Researcher: The starting design is a 63-residue minibinder against a D-galactoside-specific lectin-like protein from Mya arenaria.

Target: MESLLKANQKQGLDTITELASRIEFRLTAIQHELENLKNITEDAIICEGLKGHIQCSPGQKISVYNANYGRTNNGTICPPGPTSNPNCRAADSYTSIYNACNNKQRCDLAANNRVYGDPCPGTYKYIEVKFACLWE

Starting binder: LRLRLRRLIYFYNADAGIDPERMERALRRRILDSEAVYIAYSEVEYDPDNNTYIITIYYYVAV

This is the structural model for those sequences.
Amino acid sequence: MESLLKANQKQGLDTITELASRIEFRLTAIQHELENLKNITEDAIICEGLKGHIQCSPGQKISVYNANYGRTNNGTICPPGPTSNPNCRAADSYTSIYNACNNKQRCDLAANNRVYGDPCPGTYKYIEVKFACLWE
Amino acid sequence: LRLRLRRLIYFYNADAGIDPERMERALRRRILDSEAVYIAYSEVEYDPDNNTYIITIYYYVAV
Repeated sequence: MESLLKANQKQGLDTITELASRIEFRLTAIQHELENLKNITEDAIICEGLKGHIQCSPGQKISVYNANYGRTNNGTICPPGPTSNPNCRAADSYTSIYNACNNKQRCDLAANNRVYGDPCPGTYKYIEVKFACLWE
Repeated sequence: LRLRLRRLIYFYNADAGIDPERMERALRRRILDSEAVYIAYSEVEYDPDNNTYIITIYYYVAV
């Protein structure tokens, strides 16, 4: 009698635990889909001479929709050097950054002329990446 | 009016001699003057291995 009652109690607890795990999994999946629907956009800037990174939360992947090494802003972005040429784009930098980062959880980037070439000598440059973090 | 959340992540060299809190305020002001409806949150982090300040700004824009 007593051992049967203990076995029934344990089976009931195991069933409740299994149901709770299934509910938690479904709630997590719904949360991930809601985050993707928010369509949050990210902008990362890495000034010339530096290493930086872009990174999504665990389980998310980077989706790159724009990138450049150069200067497209003549204002306060990366100010220690010459900023007056806002039309500076390394021709293949989008493709290079896309291939390095797209569909990755994290990518490391180095903002230097050795990696991308120098599209505008005498202008202080930066990497700019526009991306989103998407759940898969 | 609908709002979209954006995040700016900004890396600059500590050797630039620019106070990170002053840089954060300048970036917040620039974003508010150009595209943001309001700033939700921002922070400054220092990476000693690369001598780099990292400024992160979360803000809303109208879509």

How does it sit?

Modeller: Structures and outcomes here are all computed, with nothing measured in a lab. The binder's first strand pairs, backbone to backbone, with target T41, D43, I45 and C47. Binder A16, I18 and M23 rest against target P79 and P80, while R30, in the first helix, reaches target N73 and I77. This design is the baseline until a mutant beats it.

Researcher: What is the expected binding outcome of R7N with L8S?

Modeller: Probably diminished binding. In the baseline's pairing strand, R7 forms a salt bridge with target E42, and L8 lies against target D43 and I45. The mutant has no reliable pose, and neither change can be blamed alone.

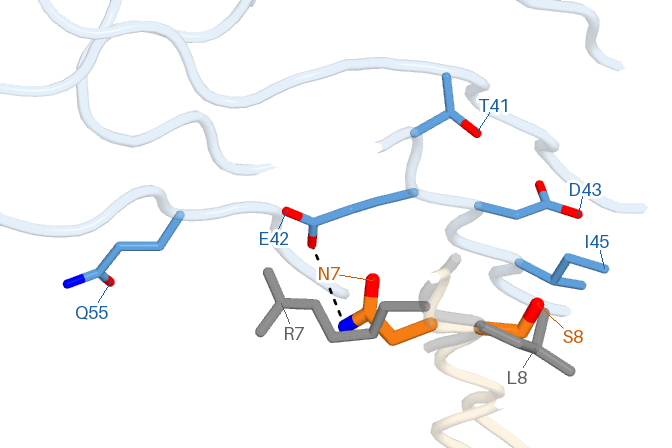
R7N and L8S near target E42, D43 and I45, with old side chains gray, new ones orange and target residues blue. Dashes in these pictures mark polar contacts in a single prediction; only those that persist from model to model count as bonds in the text.

Researcher: Assume F11Q were introduced. Is binding predicted to drop?

Modeller: Yes, it's predicted to drop. Farther along that strand, F11 sets its ring against target I46, G52 and H53. With glutamine the placement becomes uncertain, perhaps because a flexible amide cannot replace that broad nonpolar face.

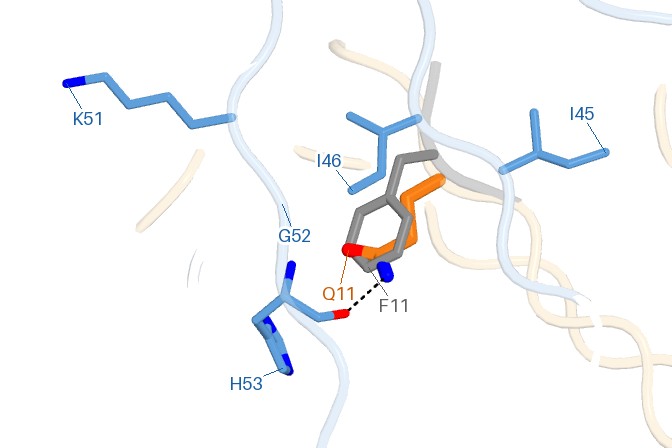
F11Q beside target I46, G52 and H53.

Researcher: Should Y10W with F11Y be considered a gain-of-binding mutant?

Modeller: No, it's predicted to lose binding. Y10 nestles among target I45, C47, I77 and C78 and hydrogen-bonds to the C78 backbone. Tryptophan is bulkier and lacks its hydroxyl, while F11Y adds a hydroxyl next door. No dependable pose emerges, and either change could be responsible.

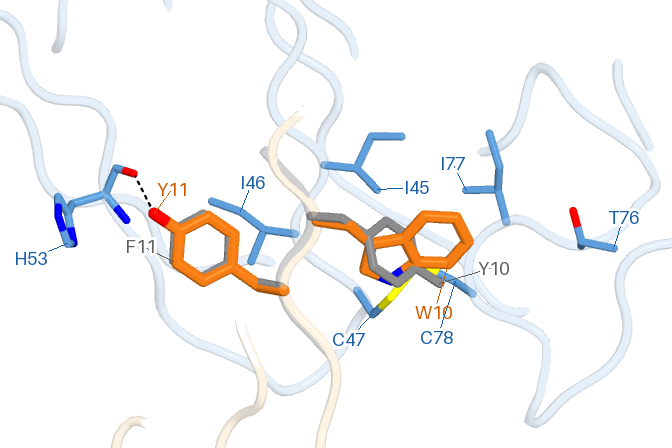
Y10W and F11Y with target I45, I46, H53, I77 and C78.

Researcher: What outcome is expected for F11N?

Modeller: Probably weaker binding, again without a clear pose. Asparagine is short and polar, so it presumably leaves bare much of the target surface that the ring covers around I46.

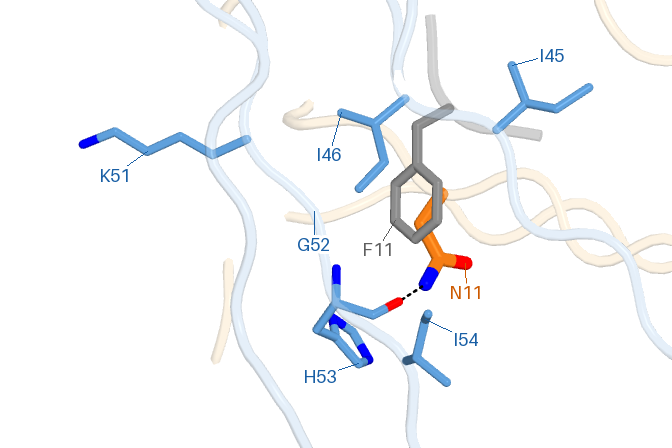
F11N near target I46, G52 and H53.

Researcher: With L8R, is binding predicted to drop?

Modeller: Yes, a drop is predicted, and the binder's position becomes uncertain. Arginine might seem a match for target D43, but leucine also covers target I45, which may need a nonpolar partner.

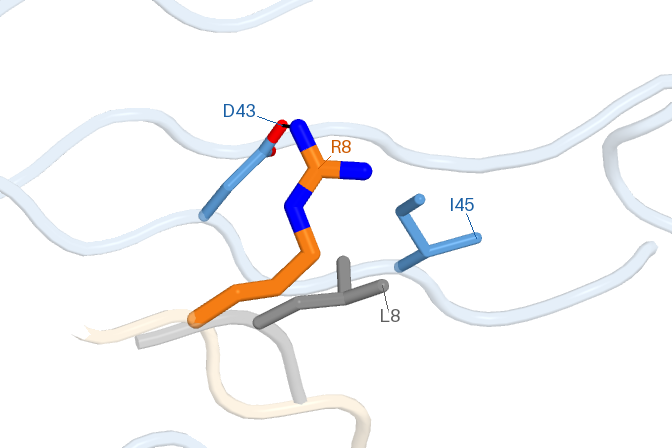
L8R beside target D43 and I45.

Researcher: Does L8F with N50E count as a gain?

Modeller: Yes, it's predicted to gain binding. F8 keeps leucine's contacts with target D43 and I45, offering a broader nonpolar face. In a binder loop, N50 has no lasting contact, whereas E50 leans on target K51. This mutant cannot apportion the credit, and both changes enter the baseline.

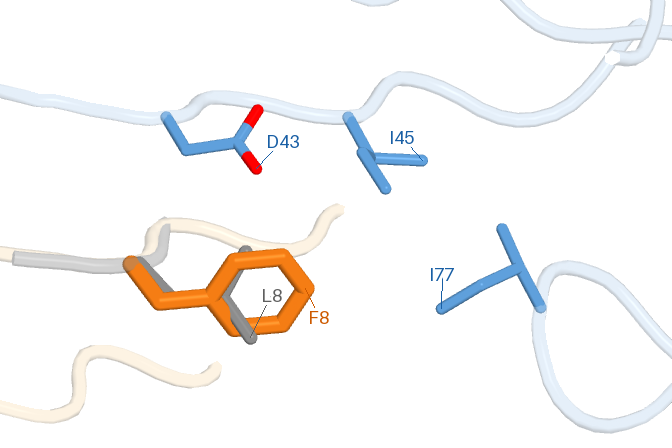
L8F with target D43, I45 and I77.

Researcher: What should we expect from F11L?

Modeller: Probably greatly diminished binding, with no trustworthy pose. Leucine is nonpolar too, so hydrophobicity alone seems insufficient. Target I46, G52 and H53 appear to favor a flat ring.

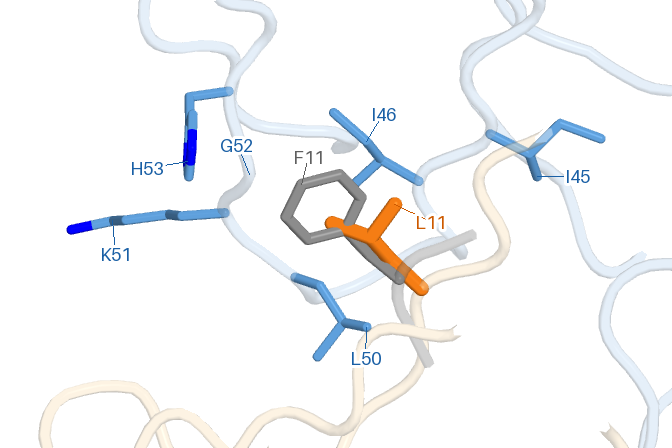
F11L, laid onto the earlier design's pose, near target I46, G52 and H53.

Researcher: Suppose N13S were introduced. Is binding predicted to drop?

Modeller: No, it's predicted to rise, and S13 joins the baseline. Both asparagine and serine touch target L50 from this strand position. The smaller side chain may fit more easily, though the contacts don't show why.

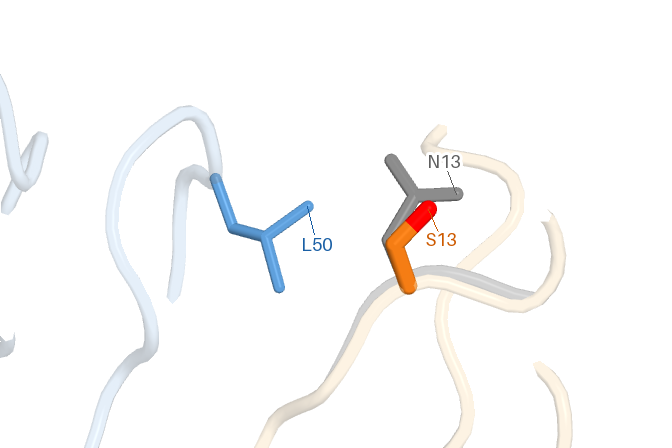
N13S beside target L50.

Researcher: Is Y12W a gain-of-binding change?

Modeller: No, it's predicted to lose binding. Y12, in the same strand, only grazes target C47 and L50, and so does tryptophan. The contacts leave the loss unexplained.

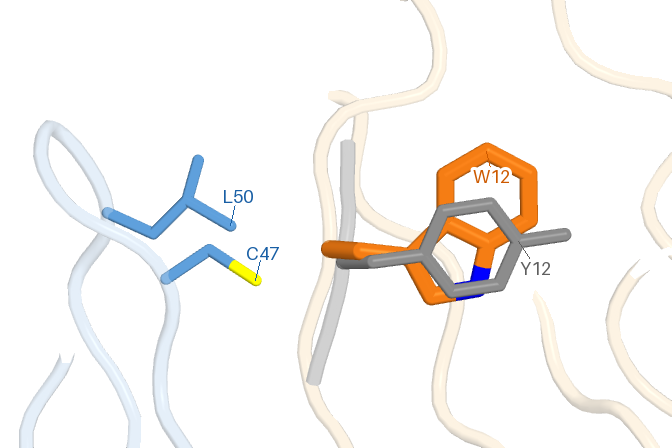
Y12W near target C47 and L50.

Researcher: What is the expected outcome of R7M?

Modeller: Probably diminished binding. In this baseline, R7 has its salt bridge to target E42 and a hydrogen bond to the target Q55 backbone. Methionine still lies against E42 but makes neither link. Its backbone pairing with target T41 also goes, as does binder L5's contact with target I40, suggesting that this end of the strand loosens.

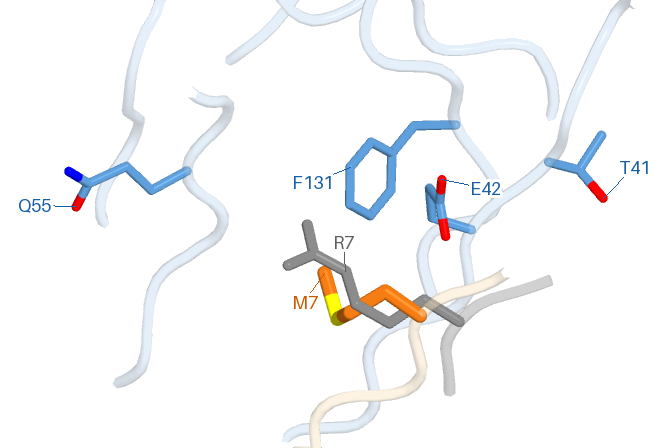
R7M with target T41, E42 and Q55.

Researcher: Assume R7S instead. Is a drop predicted?

Modeller: No, binding is predicted to stay about level, so the baseline keeps R7. Serine gives up the salt bridge and the Q55 link, yet hydrogen-bonds to target E42 and preserves the pairing with T41 and D43. Binder F11 also gains packing on target I45. A positive charge seems dispensable here.

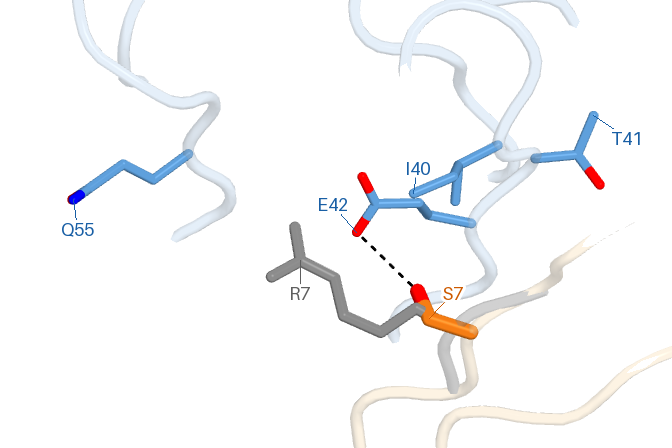
R7S with target T41, E42 and Q55.

Researcher: Should R7Y be considered a gain?

Modeller: No, a loss is predicted. Tyrosine keeps the backbone pairing and rests on target E42 and F131, but forms no polar bond to E42. Binder L5 leaves target I40, and binder R6 comes near the like-charged target K130. The added ring contact apparently doesn't compensate.

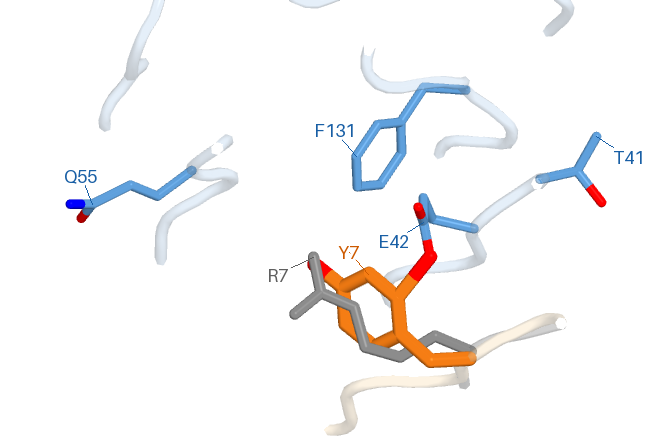
R7Y beside target E42 and F131.

Researcher: What outcome is expected for R6T with S13V?

Modeller: Probably much weaker binding. Threonine retains R6's hydrogen bond to target T41, and valine touches target L50 as serine does. These strand contacts don't account for the loss, and it cannot be assigned to either change.

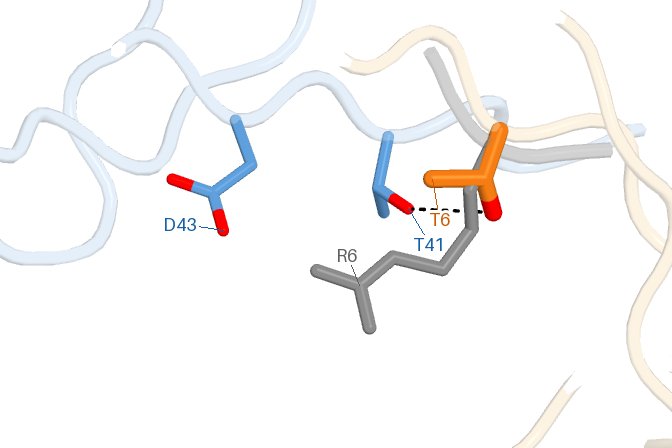
R6T near target T41 and D43.

Researcher: If I9K were introduced, is binding predicted to drop?

Modeller: No, it's predicted to rise sharply, and K9 enters the baseline. Lysine keeps the backbone bonds to target D43 and I45 but loses isoleucine's packing on target A44, while binder R7 gains contact with target I40. Positive charge may suit the acidic neighborhood of target E42 and D43, though no salt bridge from K9 appears.

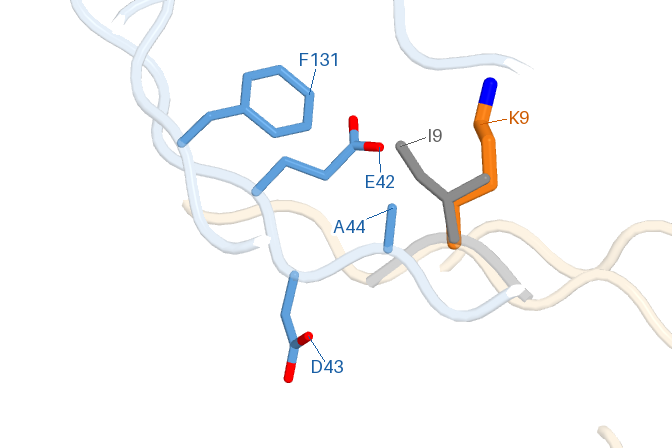
I9K with target E42, D43 and A44.

Researcher: Is R7H a gain-of-binding change?

Modeller: No, it's predicted to lose binding heavily. Histidine hydrogen-bonds to target E42, but the salt bridge, the contacts with target I40 and Q55, and the pairing with T41 all vanish. Set beside serine and tyrosine, this suggests the position needs both a side-chain bond to E42 and intact backbone pairing.

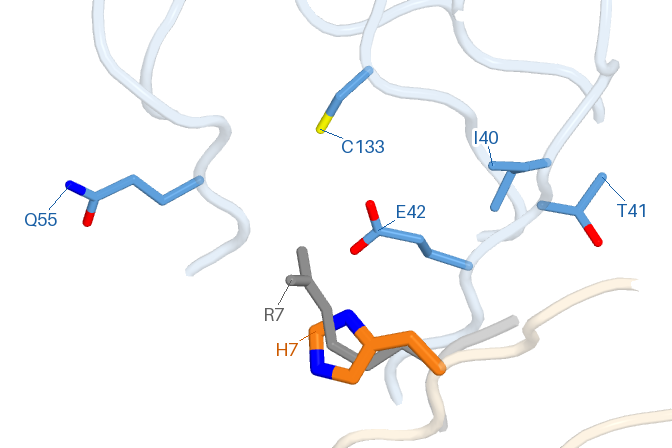
R7H with target I40, T41, E42 and Q55.

Researcher: What is the expected outcome of F11Y alone?

Modeller: Probably diminished binding. Tyrosine keeps the strand pairing and the packing on target I46 and G52, but trades packing on target H53 for hydrogen bonds to it. Those bonds may not repay the cost of taking the hydroxyl out of water.

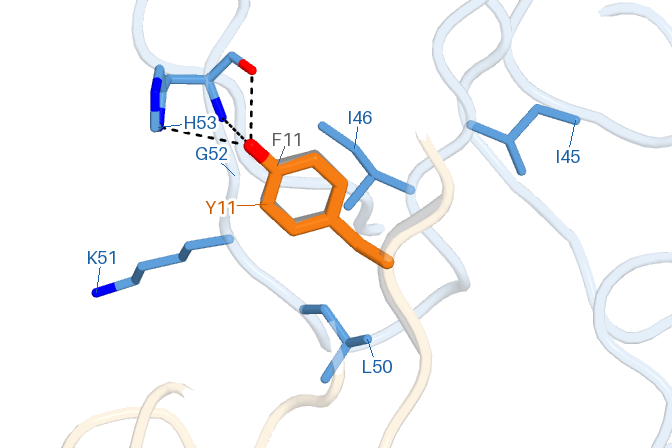
F11Y beside target I46, G52 and H53.

Researcher: Assume R2H were introduced. Is binding predicted to drop?

Modeller: No, it's predicted to stay roughly level, and R2 remains. Arginine, in the binder's N-terminal loop, has no persistent target contact, and histidine merely brushes target H32.

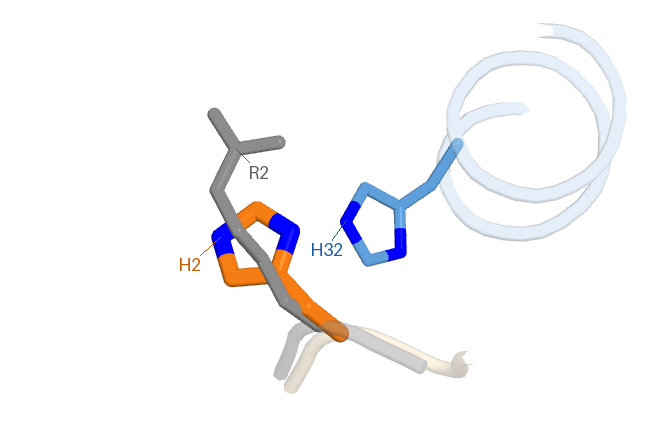
R2H near target H32.

Researcher: Should the reversal E50N be considered a gain?

Modeller: No, it's predicted to be about neutral, so E50 stays. The loop loses its contact with target K51 at little cost. That points to L8F as the likelier source of their joint gain, though the baseline has changed since.

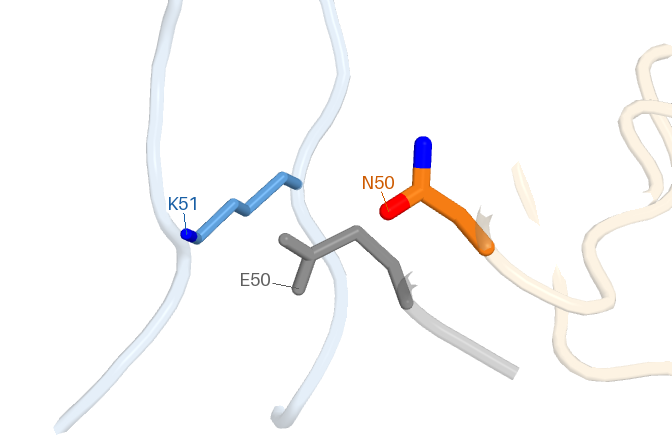
E50N near target K51.

Researcher: Which design comes out best overall?

Modeller: The one carrying L8F, I9K, N13S and N50E. Its modelled interface is confident, and its predicted binding is far better than the start's.

Final binder: LRLRLRRFKYFYSADAGIDPERMERALRRRILDSEAVYIAYSEVEYDPDENTYIITIYYYVAV

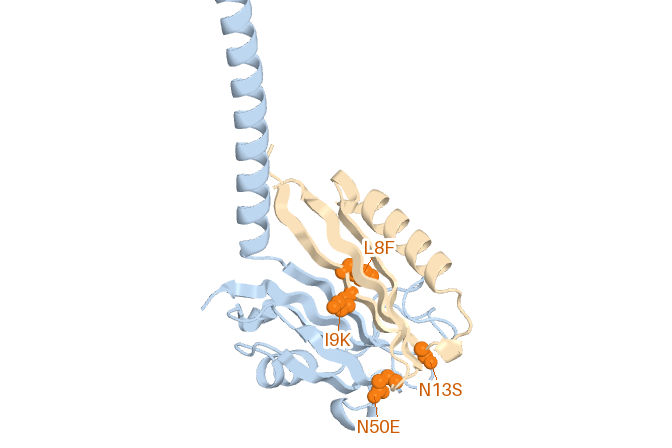
The final complex, with the target pale blue, the binder pale orange and side chains that differ from the start as orange spheres.

Researcher: What does this target want from a binder?

Modeller: The predictions favor a strand paired along target T41 to C47, with binder positions 7 to 11 carrying the interface. They favor arginine at 7, or serine, which also bonds to target E42 while preserving the pairing. Position 8 appears to want a nonpolar side chain over target I45, likely phenylalanine, and 9 prefers lysine to isoleucine. Y10 reaches target I77 and C78, though it is never changed alone. Position 11 favors phenylalanine over every replacement tried, and 13 favors serine over asparagine beside target L50.

They disfavor methionine, tyrosine or histidine at 7, arginine at 8, tryptophan at 12, and R6T combined with S13V. The changes tried alone at binder loop positions 2 and 50 make little predicted difference.